Designing a minibinder against an AbiEi antitoxin C-terminal domain-containing protein

The starting design is an 85-residue minibinder that sits with a strand, a helix and nearby loops against its target, a bacterial AbiEi antitoxin C-terminal domain-containing protein. All structures and binding outcomes here are computed, not measured.

Target sequence: MSGHLVHLRRGLWAFRDKVEPLALPVYLTDPFPSYVSLQSALYYHDMISQIPAITYAVSIGRTKRHDTPLGVVSVHHVHPSFFFGFETVGKRIAKMATPEKALIDFFYLSPAKSSLFKALPELELPRGFSEKKAYKIINKIRSVRRRNLVKSLFEKTLQMA

Starting design: QISVTLNIKSKGHSYTLTITLSESNGGYNLSVTLRNEDGIILFEREETLESLEDVVIALARIAKQIPQIIDFFDELDDDYDDDDE

Predicted complex (target, then binder):
Amino acid sequence: MSGHLVHLRRGLWAFRDKVEPLALPVYLTDPFPSYVSLQSALYYHDMISQIPAITYAVSIGRTKRHDTPLGVVSVHHVHPSFFFGFETVGKRIAKMATPEKALIDFFYLSPAKSSLFKALPELELPRGFSEKKAYKIINKIRSVRRRNLVKSLFEKTLQMA
Amino acid sequence: QISVTLNIKSKGHSYTLTITLSESNGGYNLSVTLRNEDGIILFEREETLESLEDVVIALARIAKQIPQIIDFFDELDDDYDDDDE
């Protein structure tokens, strides 16, 4: 029992056996909510084949990288108005972006031009992917410039499918 | 079912805190939600509890987090857009 505690961050400890890997963002960003998105959600939905080296998450809290004994989590801030489009998975703690939101989140954050947001190697849209839902998500982007960029990237993706 | 809504003003911003308590299968369901002026959820907790004593303990714990969350969003530049024009 005593040898199973791991230190996740200042003031936060967890039993190694009790933490789902996909729930790490929820624990690390507390009290702010977060969900798994970007490359991690794209992989989860079989939209890309390459396993991400770290876990990518979105939150209304601060952008931050968390290095923990259970893995590395990269948290990316979005405005509260763009914090939606995820579902509970696993044992009801982990949150996962839908296929549509994972893709639009990726394009939304791509203008940062960091190595974390380089072009997707081989993107496949899943069978139930909804273009209508994706456009509704894009239309909620407040910045006209960002919305047009994301729309353009998304439409290029549709041409390749 | 009991529902209380509190309007909180802080540094020129308005927040709405909703606390809902209902009975469920011999126990209680406690829901706490904080929203900004646009109705967007900034914080949400839902817990299923066995007794009213447990509800009071949970509510006290959750309530301690609310000022920290409000302080964070008071400091956050709501005019800031991730789009660096």

From the binder's first helix, I69 touches target P31, F72 lies against target F32, G61 and R62, and F73 meets target F32 and I60. On its fourth strand, L42 rests on target P80, F43 on target P31, and R45 forms a salt bridge with target D30. In the binder's loops, I40 contacts target P80 and S81, L76 contacts target H77, and D38 and E85 pair with target R142 and R145, respectively. Each design below is made from the running best and compared with it, and all replacements are in the binder.

1. With I to V at position 40 and L to E at position 76, the predicted interaction with the target suffers. In the starting design, these loop residues lie against target P80 and S81 and target H77, respectively. The variant cannot be placed reliably, so its contacts are unknown. A shorter side chain at 40 or a charge at 76 could each cost nonpolar contact, and neither is carried forward.

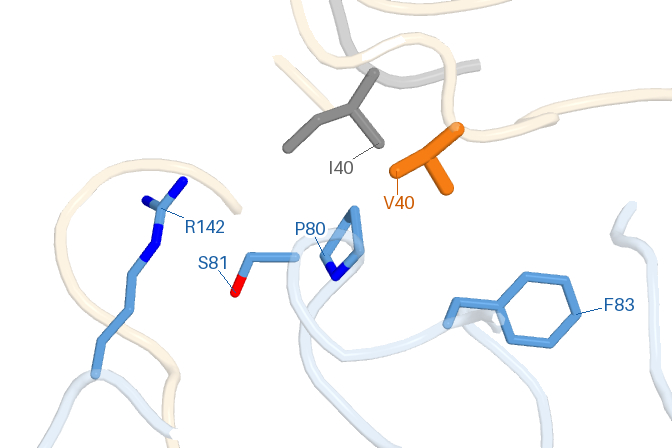
I to V at position 40 near target P80, S81, F83 and R142, with the old side chain gray, the new one orange and target residues blue. Throughout, dashed lines are the polar contacts of just the one model drawn; the text goes by what most predictions agree on, which may be fewer bonds.

2. Here I to L at position 40 and F to K at position 72 are examined. Predicted binding is greatly diminished, and no dependable arrangement of the complex emerges. Leucine reshapes the side chain facing target P80 and S81. Lysine removes the ring that covers target F32, G61 and R62, and may bring a positive charge close to that arginine. The lysine seems the likelier culprit, though it is not tested alone. The starting design remains the running best.

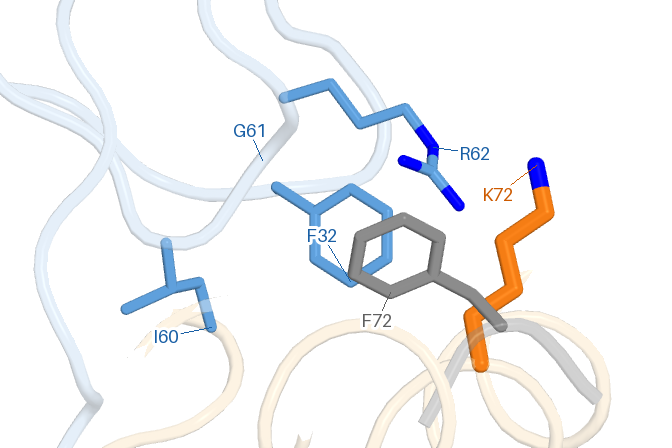
F to K at position 72, with target F32, I60, G61 and R62.

3. With R to F at position 45 and F to L at position 73, the binder plausibly binds much worse, according to the prediction. Its position on the target becomes uncertain. Phenylalanine cannot make the salt bridge from binder R45 to target D30, and leucine offers target F32 and I60 less surface than a ring does. Either loss could matter, and both replacements are dropped.

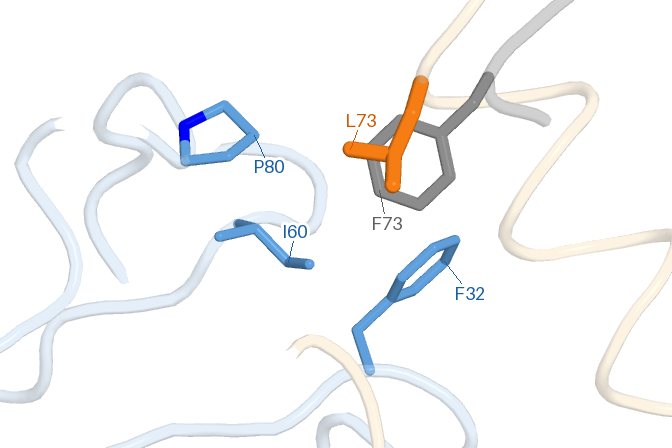
F to L at position 73, with target F32, I60 and P80.

4. It would seem that D to Q at position 38, together with F to Y at position 73, leaves predicted affinity lower. Glutamine lacks the charge that pairs binder D38 with target R142. Tyrosine keeps the ring at 73 but adds a hydroxyl, which may fit poorly beside nonpolar target F32 and I60. There is no trustworthy structure to check either idea against, and the running best stays.

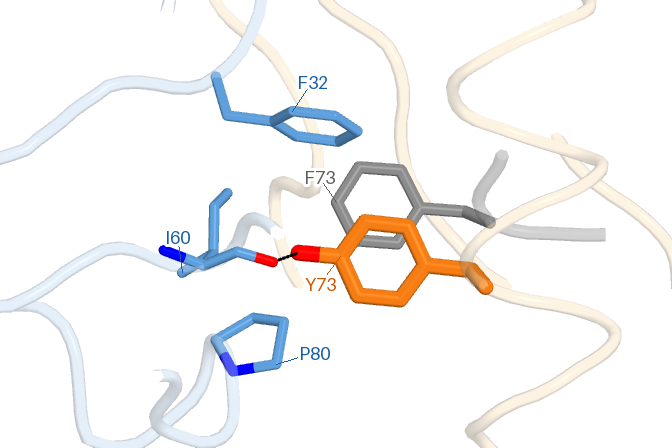
F to Y at position 73, with target F32, I60 and P80.

5. When D to N at position 38 and R to E at position 45 are introduced, the modelled complex is far weaker and has no well-defined geometry. Asparagine neutralizes the partner of target R142, while glutamate puts a negative charge where the binder faces target D30. Disrupting these salt bridges together is a reasonable explanation, though their shares cannot be separated. Neither replacement is kept.

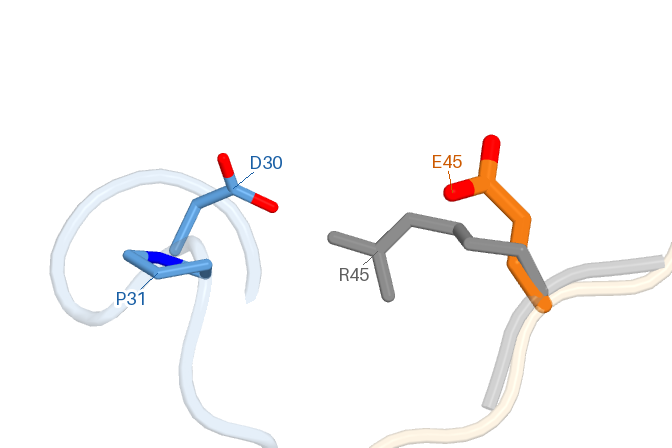
R to E at position 45 near target D30 and P31, with the variant laid onto the earlier design's pose.

6. Provided F to E at position 43 and D to I at position 82 are present, the binder's hold is expected to loosen greatly. Beforehand, binder F43 rests on target P31, while D82, in the acidic tail, only grazes target H77. The variant finds no convincing placement. Aromatic rings stack well on proline, and a carboxylate is probably a poor substitute, though the tail replacement may also contribute. The pair is discarded.

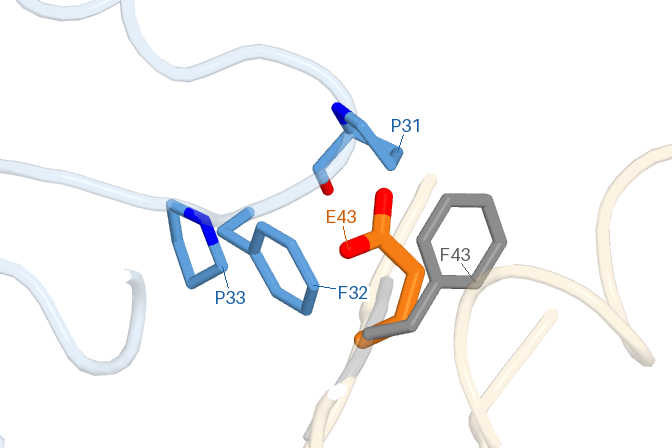
F to E at position 43 near target P31, F32 and P33, with the variant laid onto the earlier design's pose.

7. With F to Q at position 43 and D to S at position 82, the computed interaction suffers badly, and the binder's placement is again unresolved. Glutamine is neutral, so added charge at 43 cannot explain both this design and the last. Both lose the ring over target P31, but both also lose binder D82 near target H77, so the cause stays open. The starting design is still the running best.

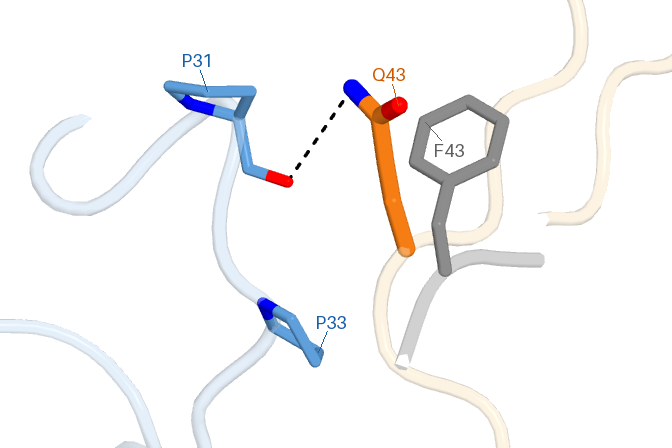
F to Q at position 43, with target P31 and P33.

8. Here I to V at position 69 and F to W at position 72 are examined, both in the first helix. Predicted binding is enhanced, and the binder shifts on the target. V69 keeps the contact with target P31 and adds F32. W72 still covers target F32, G61 and R62, and also hydrogen bonds to the backbone of target I60, which the indole NH allows and phenylalanine cannot do. Binder Q65 and Q68 now reach target P31, with Q65 also hydrogen bonding to target D30. The smaller valine may help the helix settle, but neither replacement can be credited alone. Both enter the running best.

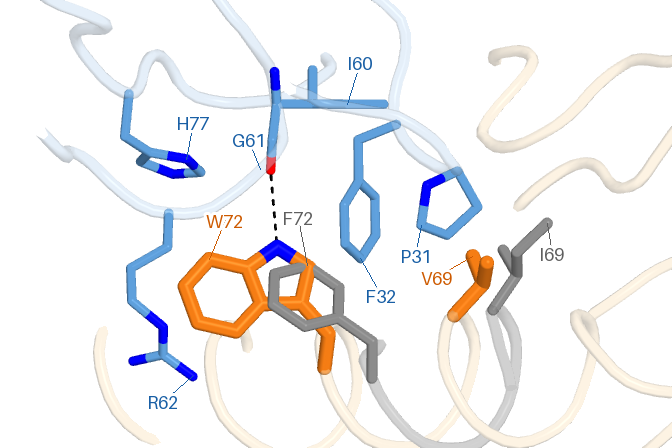
F to W at position 72 and I to V at position 69, with target P31, F32, I60, G61, R62 and H77.

9. With W to D at position 72, the binder is predicted to bind far worse, and no credible docked structure results. Aspartate might in principle pair with target R62, but it cannot cover target F32 and G61 or stand in for the indole's hydrogen bond to the target I60 backbone. Together with the lysine design, this suggests that the site needs a broad aromatic surface more than a charge of either sign. W72 stays.

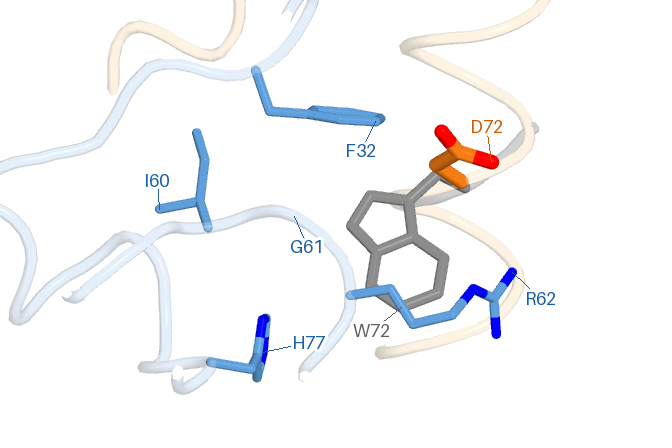
W to D at position 72 near target F32, I60, G61, R62 and H77, with the variant laid onto the earlier design's pose.

10. It would seem that D to L at position 38 leaves computed affinity lower. The salt bridge to target R142 disappears, and leucine finds no lasting contact in its place. As the only replacement here, it gives direct support for an acid in this loop, consistent with the earlier glutamine and asparagine designs. The running best keeps D38.

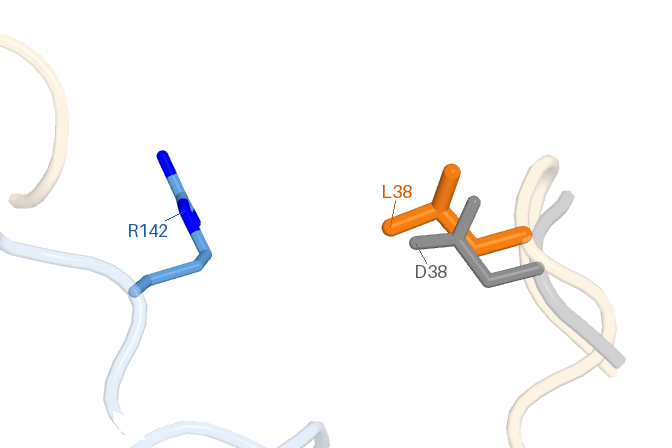
D to L at position 38, with target R142.

11. When D to Y at position 38 and E to I at position 85 are introduced, the predicted complex is much weaker, with no reliable placement. Tyrosine gives up the charge pairing with target R142. Binder E85 has no persistent contact in the running best, so lost contacts say little about its part. The drop exceeds that with leucine at 38, which could reflect tyrosine's bulk or the altered tail. Neither is retained.

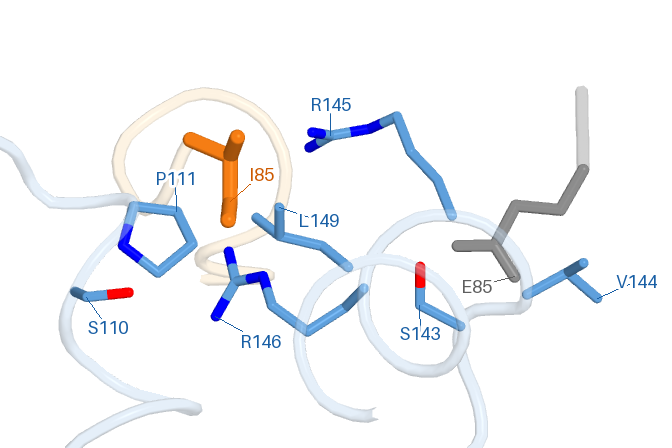
E to I at position 85 near target P111, S143, R145 and R146, with the variant laid onto the earlier design's pose.

12. Provided D to L at position 84 is present, the binder's hold is expected to tighten. The aspartate makes no consistent contact, whereas leucine lies against target H76, and the binder's pose moves. A nonpolar side chain probably gives the highly acidic tail a way to settle on the target's strand. This design becomes the running best.

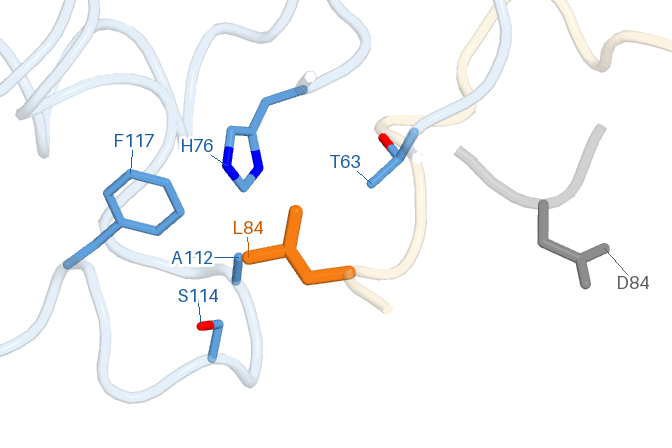
D to L at position 84 near target T63, H76, A112, S114 and F117, with the old binder laid onto the new pose.

13. With R to K at position 45 and L to V at position 76, the modelled interaction benefits. Lysine preserves the salt bridge to target D30, which the earlier phenylalanine and glutamate could not form. Valine only brushes target H77, and binder W72 now contacts that histidine. The shorter side chain may make room for this, although the replacements are not tested separately. Both are carried forward.

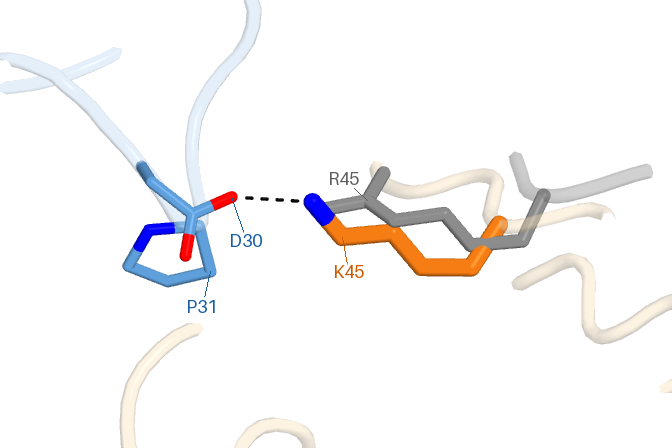
R to K at position 45, with target D30 and P31.

14. Here S to R at position 24 and E to Q at position 85 are examined. Predicted binding is essentially unaffected. Position 24, on the second strand, has no stable target contact with either side chain. Position 85 trades its contact with target S114 for a glancing one with target R145. As the pose shifts, binder D81 hydrogen bonds to target S143, D83 pairs with target R146, and L84 meets target P111. These contacts bring no net gain, perhaps because the tail has several comparable resting places. The running best is unchanged.

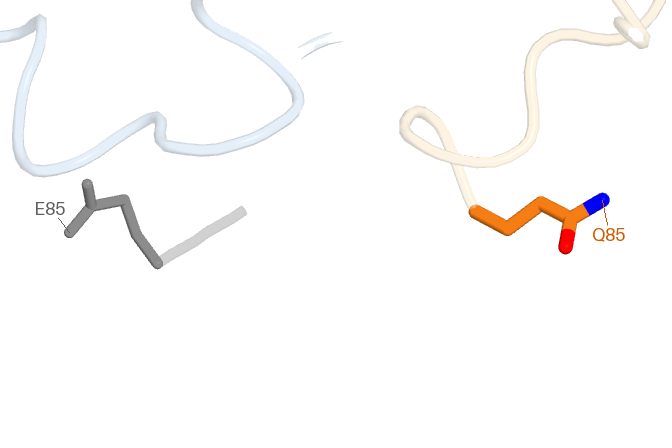
E to Q at position 85, with the old binder laid onto the new pose and no target residue close enough to draw.

15. With F to Y at position 43, the binder plausibly binds about the same, according to the prediction. Tyrosine rests on target P31 as phenylalanine does, although binder Q68 loses its contact with that proline. Set beside the glutamate and glutamine designs, this suggests that the ring is what counts and a hydroxyl is tolerated. The running best keeps F43.

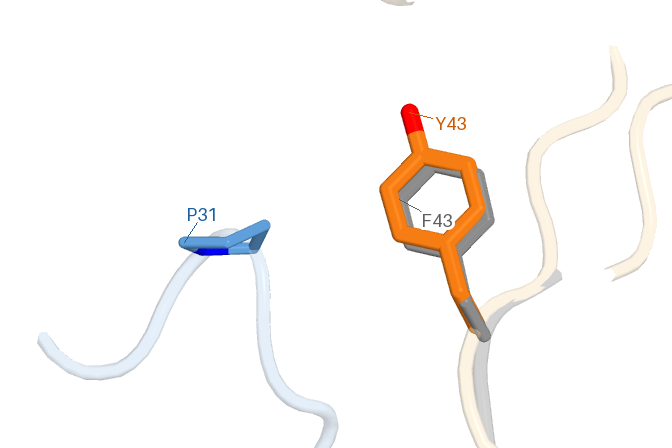
F to Y at position 43, with target P31.

16. It would seem that N to W at position 36, together with I to V at position 41, leaves predicted affinity far lower, and the complex cannot be modelled with any certainty. Binder N36 has no regular target contact and I41 only skims target I60, so the contacts do not explain the drop. The replacements may disturb the loop carrying binder D38 and I40. Neither is kept.

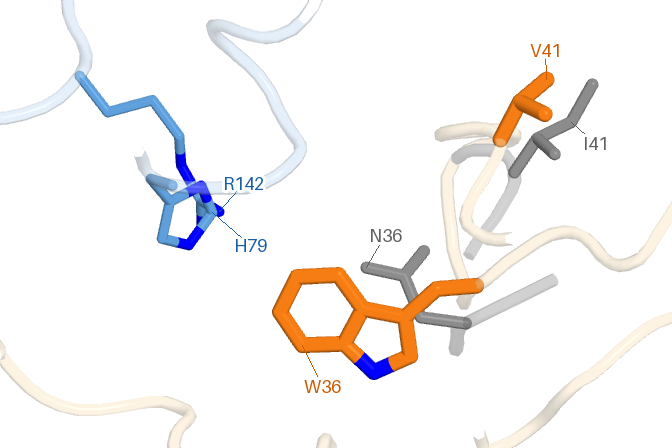
N to W at position 36 and I to V at position 41, with target H79 and R142.

The overall best is design 13, which carries R to K at position 45, I to V at 69, F to W at 72, L to V at 76 and D to L at 84. It is predicted to bind far better than the starting design, and its interface is modelled with confidence.

Final design: QISVTLNIKSKGHSYTLTITLSESNGGYNLSVTLRNEDGIILFEKEETLESLEDVVIALARIAKQIPQVIDWFDEVDDDYDDDLE

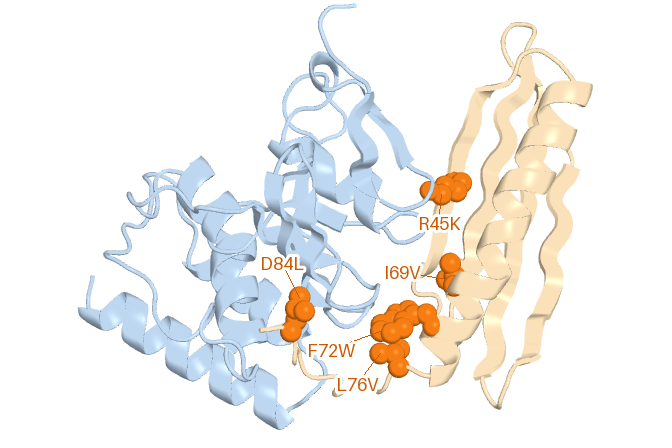
The whole final complex, with the target pale blue, the binder pale orange and side chains that differ from the start as orange spheres.

The predictions favor an aromatic core against the target's loops. Binder position 72 does best in designs with tryptophan, which covers target F32, G61, R62 and H77 and hydrogen bonds to the I60 backbone. Beside it, the best design keeps F73 against target F32, I60 and P80, with compact valines at 69 and 76. Target P31 is met by binder V69, Q65, Q68 and a ring at 43, where phenylalanine or tyrosine serves. Binder I40 and L42 supply nonpolar contact with target P80.

Around that core, the predictions favor an acid at binder position 38 for target R142, a basic residue at 45 for target D30, and leucine at 84. In the final model that leucine lies against target T63 and K64, while binder D78, Y80 and D82 run along target H79, H77 and H76, respectively. The predictions argue most directly against putting aspartate at 72 or giving up the acid at 38. Lysine at 72, glutamate or glutamine at 43, loss of the positive charge at 45 and substitutes for F73 also look unfavorable, though each is seen only alongside another replacement.